# Side-Chain Choices in a Minibinder Against TusC/DsrF

The target is the sulfur relay protein TusC/DsrF from Ferrimonas, and the sequence used may be a single domain of it.

Target sequence: MTESSLNLAVVFRTAPHGSARGREGLDLLLLSASYDQQCAAVFIGDGVYQLCQGQQPGLIDAKDYIATFKALPLYDVDTVVVCAESLQQRGLTAEQLVLPVSRCTPSEIAGLLANSQQVLTF

The binder is a helical miniprotein of 70 residues, starting as: SEKERDIRKTKEIIEFLERKGKDPELAKNFLAMIKRSELYAELFQVLVNMLKKLEPKDIMEEIEEEIILQ

The site on the target combines a helical face (E24, D27, L28, L31, S32, Y35), strand residues (L8, Q118, L120, T121, F122) and loop residues (N7, Q37, Q117). All structures and binding outcomes here are a model's predictions, and none comes from an experiment.

A script chooses the substitutions. Each variant is made from, and compared with, the working design, meaning the best one so far. Residues belong to the binder unless marked as the target's.

## Variant 1: M50V

Q: M50, in helix 3, lies against target Y35 and Q37. How does M50V fare?

A: It ranks worse, and the starting design stays. The model cannot place this variant reliably. Valine may be too short to fill the space, and its branching suits a helix less well.

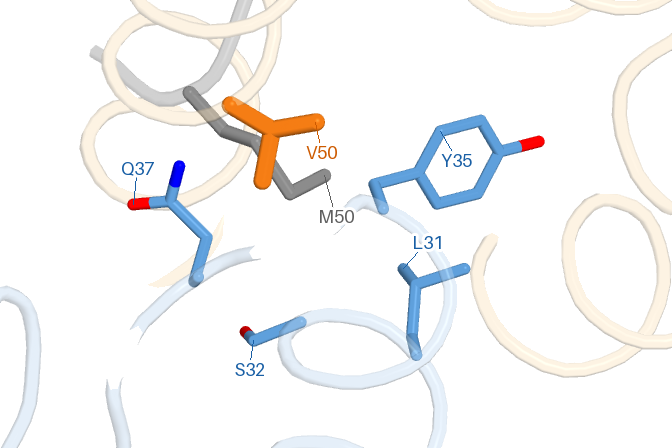
M50V near target L31, S32, Y35 and Q37, with the old side chain gray, the new one orange and target residues blue. Here and below, any dashes link polar atoms that lie close in one sampled model; the text counts only contacts that most of the models share.

## Variant 2: L17P

Q: L17, in helix 1, touches target Y35 and makes a backbone hydrogen bond with it. What does L17P do?

A: The variant is predicted to bind worse and is dropped. Its position on the target is uncertain. Proline lacks the amide hydrogen that helices rely on, so it probably disturbs helix 1.

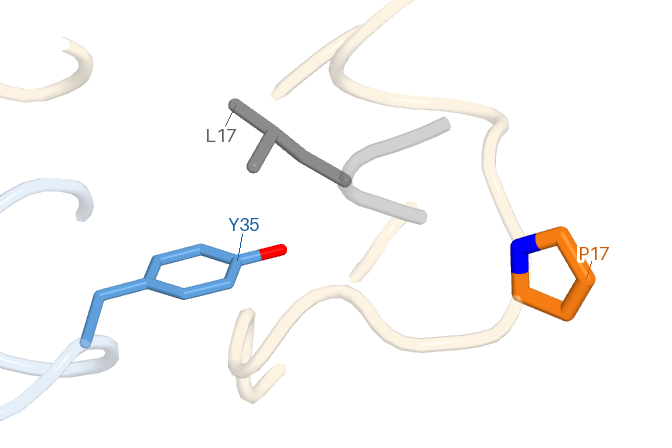
L17P beside target Y35, with the variant laid onto the earlier design's pose.

## Variant 3: L17K, D23L, S37R

Q: L17 meets target Y35, while loop residues D23 and S37 hydrogen-bond to target Y75 and E24, respectively. What follows from L17K, D23L and S37R?

A: The combination ranks worse and is discarded. No dependable binding arrangement emerges, so there are no new contacts to show which substitution is responsible.

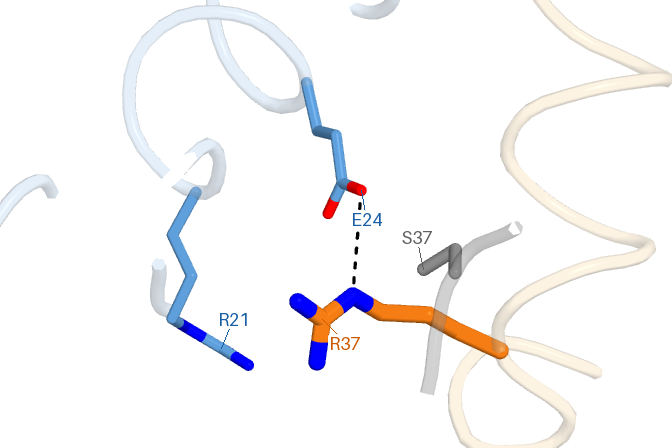
S37R with target R21 and E24.

## Variant 4: E25Q, L43N

Q: E25, in helix 2, has no consistent target contact, and L43, in helix 3, rests on target L28 and F122. How do E25Q and L43N fare?

A: This variant ranks better and becomes the working design. Q25 grazes target Y35, N43 retains target L28, and the binder shifts. Target Y35 loses L17 but gains contact with L26 and a hydrogen bond from N29. M33 reaches target L31, and K22 loses its salt bridge to target D36. The benefit may come from helix 2 sitting more snugly, though neither substitution can be credited alone.

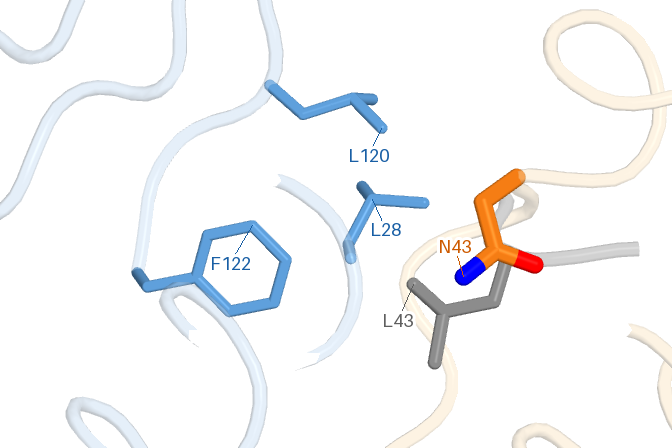
L43N with target L28, L120 and F122.

## Variant 5: N29L

Q: N29, in helix 2, hydrogen-bonds to target Y35. What is the effect of N29L?

A: Predicted binding is far worse, so N29 stays. The model finds no convincing placement. Leucine is similar in size but its side chain cannot hydrogen-bond, which suggests that polarity matters here.

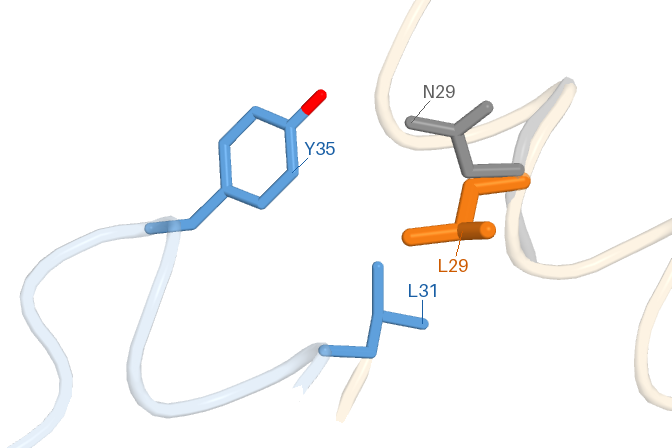
N29L near target L31 and Y35, with the variant overlaid on the earlier design's pose.

## Variant 6: L39H

Q: Loop residue L39 touches target R21 and has a backbone hydrogen bond with target E24. How does L39H compare?

A: It ranks better and is carried forward. H39 still touches target R21, but the bond to target E24 goes, as does the contact between L54 and target Y35. These contacts do not explain the gain.

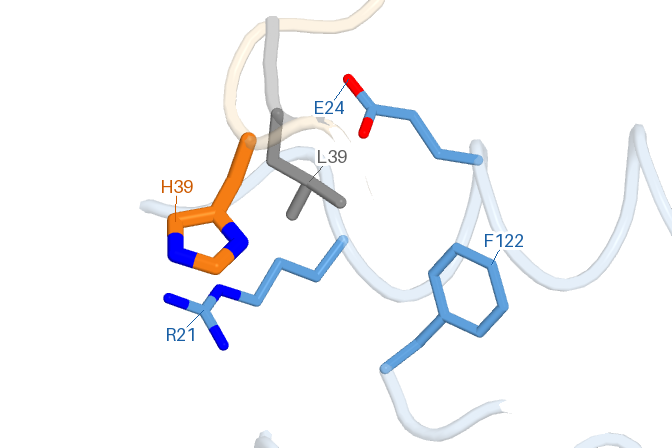
L39H among target R21, E24 and F122.

## Variant 7: R36K, N49I

Q: R36, in helix 2, brushes target E24, and N49, in helix 3, hydrogen-bonds to target Q118. What happens with R36K and N49I?

A: The pair ranks far worse, and neither is kept. K36 has no lasting target contact, while I49 leans on target Q118 without the hydrogen bond. Losing that bond is a plausible cause, but R36K may contribute.

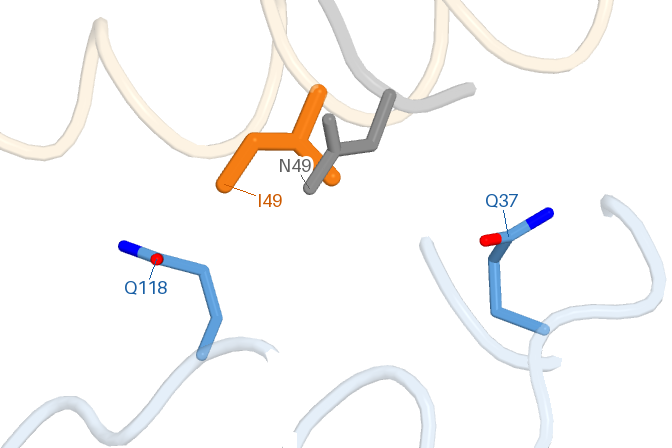
N49I with target Q37 and Q118.

## Variant 8: N43L, K53N

Q: In helix 3, N43 contacts target L28, and K53 only just reaches target N7 and Q37. What do N43L and K53N do?

A: The variant is predicted to bind better, and both enter the working design. L43 contacts target L28 and L120, and N53 hydrogen-bonds to target Q37. L26 and N29 gain contact with target L31, and F30 with target L28, while E38, H39 and A41 lose target E24, R21 and F122, respectively.

Fuller hydrophobic packing and the new hydrogen bond may both help. However, removing and restoring L43 have each accompanied a gain, so its own contribution is unresolved.

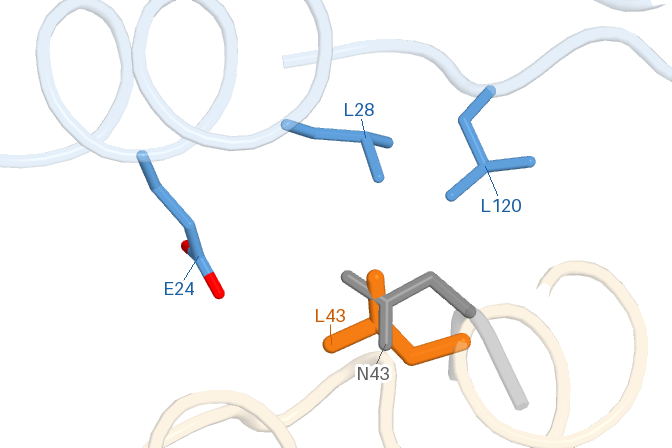
N43L with target E24, L28 and L120.

## Variant 9: M50L

Q: M50, in helix 3, now spans target S32, Y35 and Q37. How does M50L rank?

A: It ranks worse, leaving methionine in place. L50 keeps only target Q37. Together with M50V, this suggests that the spot suits a long, flexible side chain more than a shorter, branched one.

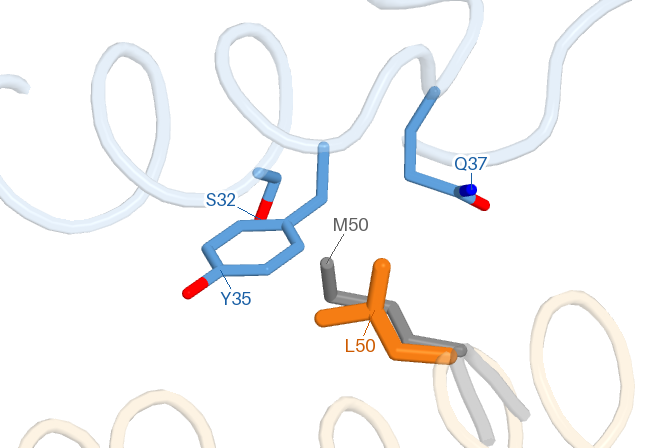
M50L beside target S32, Y35 and Q37.

## Variant 10: L26R, N29D, M33N

Q: On helix 2, L26 contacts target L31 and Y35, N29 contacts target L31, and M33 contacts target L28 and L31. What comes of L26R, N29D and M33N?

A: The variant ranks far worse and is set aside. It cannot be positioned with confidence. Charged and polar groups probably cover the target's leucines poorly, although the individual effects cannot be separated.

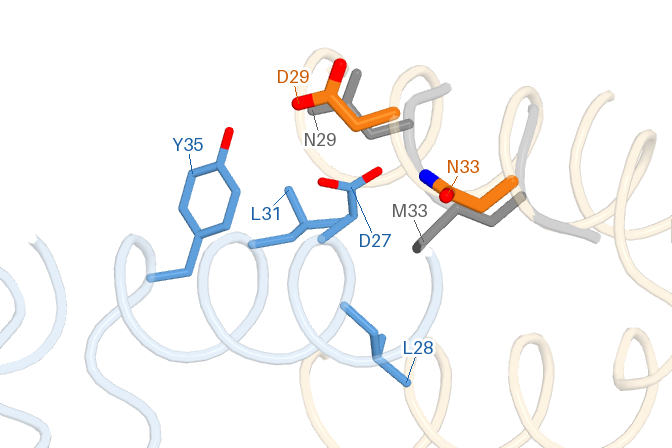
M33N and N29D with target D27, L28, L31 and Y35.

## Variant 11: F30L, E42L, L54K

Q: F30, in helix 2, sits against target L28 and L31. In helix 3, E42 touches target L120 and has a backbone hydrogen bond with target Q118, while L54 again meets target Y35. How do F30L, E42L and L54K fare?

A: Binding is predicted to be far worse, and the working design stands. L30 keeps only target L31, L42 keeps only target L120, and K54 makes no regular contact. Any of these losses could outweigh a new salt bridge from E38 to target R21.

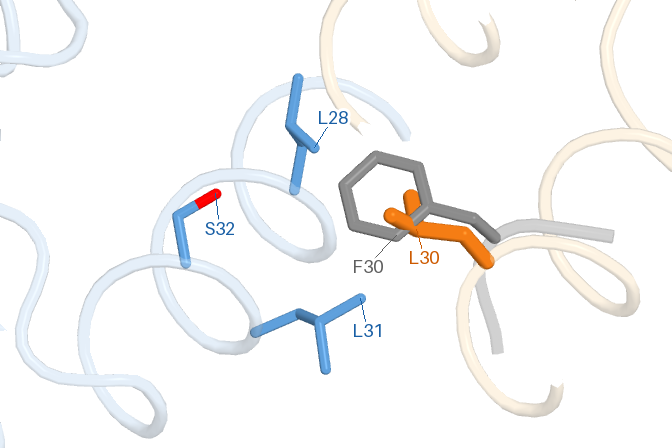
F30L with target L28, L31 and S32.

## Variant 12: F30M, H39Q, E65K

Q: F30 contacts target L28 and L31, loop residue H39 now touches target F122, and E65, in helix 4, has no stable target partner. What do F30M, H39Q and E65K bring?

A: The variant ranks better, and all three are carried forward. M30 keeps both target leucines, Q39 hydrogen-bonds to the backbone of target T121, and K65 remains unengaged. S37 loses its hydrogen bond to target E24, and M50 loses target Y35. The new bond or methionine's flexibility may help, but neither is isolated.

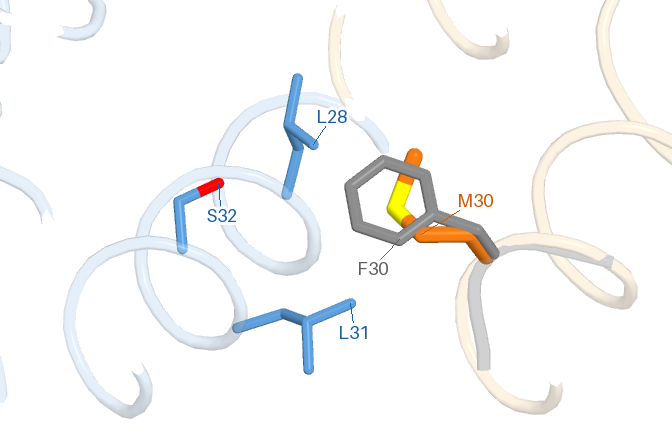
F30M with target L28, L31 and S32.

## Variant 13: L54Y

Q: L54, in helix 3, rests against target Y35. What does L54Y do?

A: It ranks far worse, so leucine stays. Y54 still touches target Y35, and the contacts alone do not explain the drop. The larger, more polar ring may fit less comfortably.

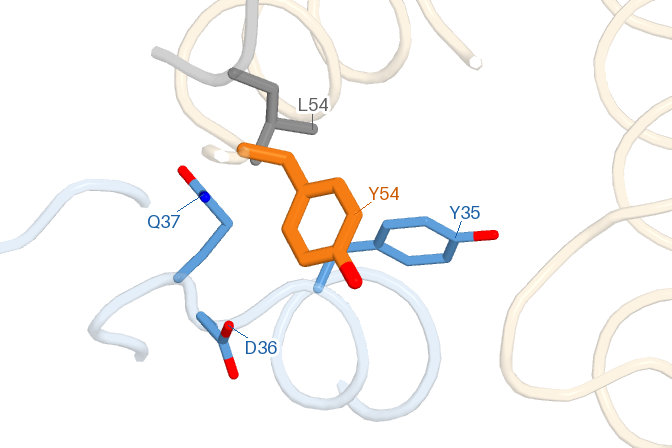
L54Y near target Y35, D36 and Q37.

## Variant 14: E42F, L54V

Q: E42 has its backbone hydrogen bond with target Q118 and touches target L120, while L54 meets target Y35. How do E42F and L54V compare?

A: This variant is predicted to bind far worse and is dropped. F42 keeps target L120 but loses the bond, and V54 scarcely reaches target Y35. Q45 loses target Q118, although M50 regains target Y35. A looser hold on the target strand, valine's short reach, or both may be responsible.

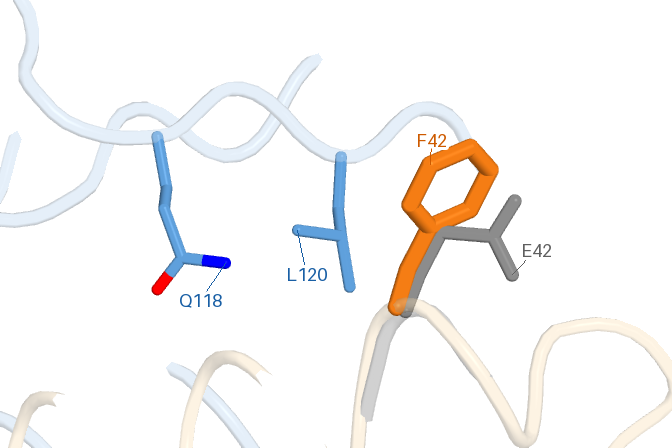
E42F with target Q118 and L120.

## Variant 15: L26A

Q: L26, in helix 2, touches target L31 and Y35, with a backbone hydrogen bond to the latter. What is the effect of L26A?

A: The ranking is about the same, and the working design retains L26. A26 loses target L31 but preserves both interactions with target Y35. S37 regains its hydrogen bond to target E24, and M50 its contact with target Y35. A backbone bond needs no large side chain, which may explain the tolerance.

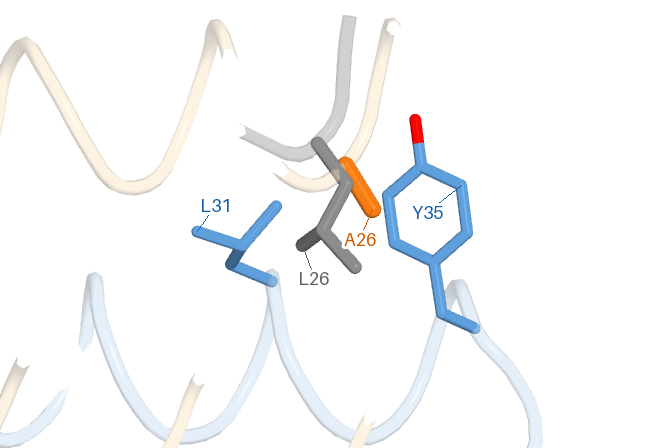
L26A beside target L31 and Y35.

## Variant 16: M33L, E42R, L54I

Q: M33, in helix 2, spans target D27, L28 and L31. E42 engages target Q118 and L120, and L54 touches target Y35. What follows from M33L, E42R and L54I?

A: Together they rank worse, and none is kept. L33 reaches only target L28, R42 keeps only target L120, and I54 still meets target Y35. Q45 loses target Q118. Thinner contact with both the target helix and strand is a likely reason.

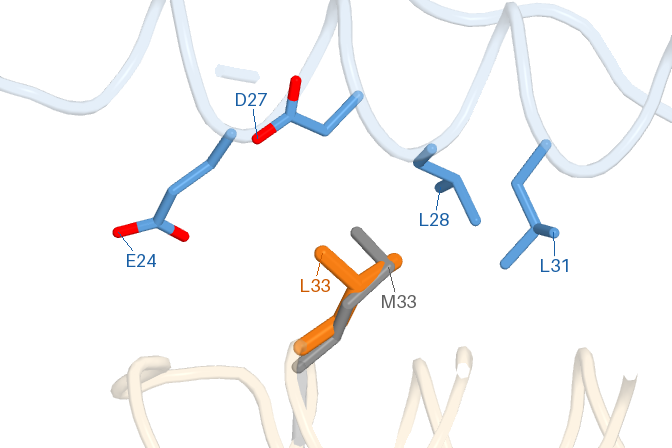
M33L with target E24, D27, L28 and L31.

## Variant 17: M30F, L54K

Q: M30, in helix 2, lies on target L28 and L31, and L54 lies on target Y35. How do M30F and L54K fare?

A: Predicted binding is worse, and the working design is unchanged. F30 and K54 keep those partners, and M50 regains target Y35. However, L26 loses its backbone hydrogen bond with target Y35, and M33 loses target D27. The rigid ring may nudge helix 2, or lysine may suit the target tyrosine less well than leucine does.

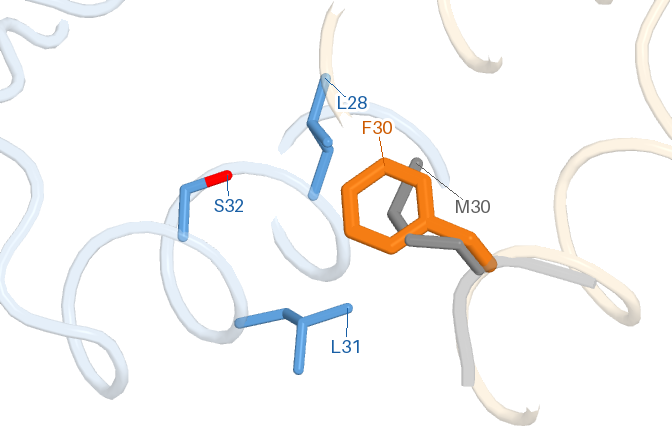
M30F with target L28, L31 and S32.

## The resulting design

Variant 12 is the best overall. It ranks far better than the starting design, and its interface is predicted with confidence. It carries E25Q, F30M, L39Q, K53N and E65K, with position 43 back at leucine.

Final sequence: SEKERDIRKTKEIIEFLERKGKDPQLAKNMLAMIKRSEQYAELFQVLVNMLKNLEPKDIMEEIEKEIILQ

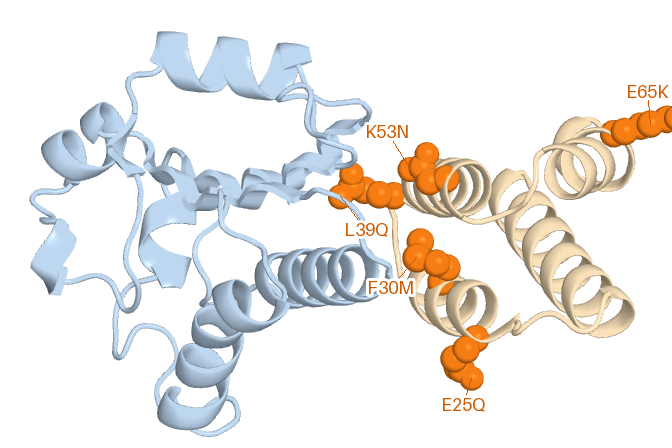
The whole final complex, with the target pale blue, the binder pale orange and side chains that differ from the start as orange spheres.

## What this target wants from a binder

The predictions favor a hydrophobic center built from binder helices 2 and 3. Flexible M30 and M33 cover target L28 and L31, while L43 and V46 meet target L120. Position 50 does best with methionine, which reaches target S32 and Q37. L26 and L54 contact target Y35, and alanine is tolerated at 26, whereas every variant replacing L54 ranks worse, though only L54Y is tested alone.

Around that center, the predictions favor polar residues. Q39 hydrogen-bonds to the backbone of target T121, N49 to target Q118, and N53 to target Q37. E42 lies along target Q118 and L120, and N29 sits beside target L31.

Single substitutions argue against proline at 17, leucine at 29, valine or leucine at 50, and tyrosine at 54. Less directly, the combined variants suggest avoiding charged or polar replacements on the face covering the target's leucines, and keeping E42 and N49.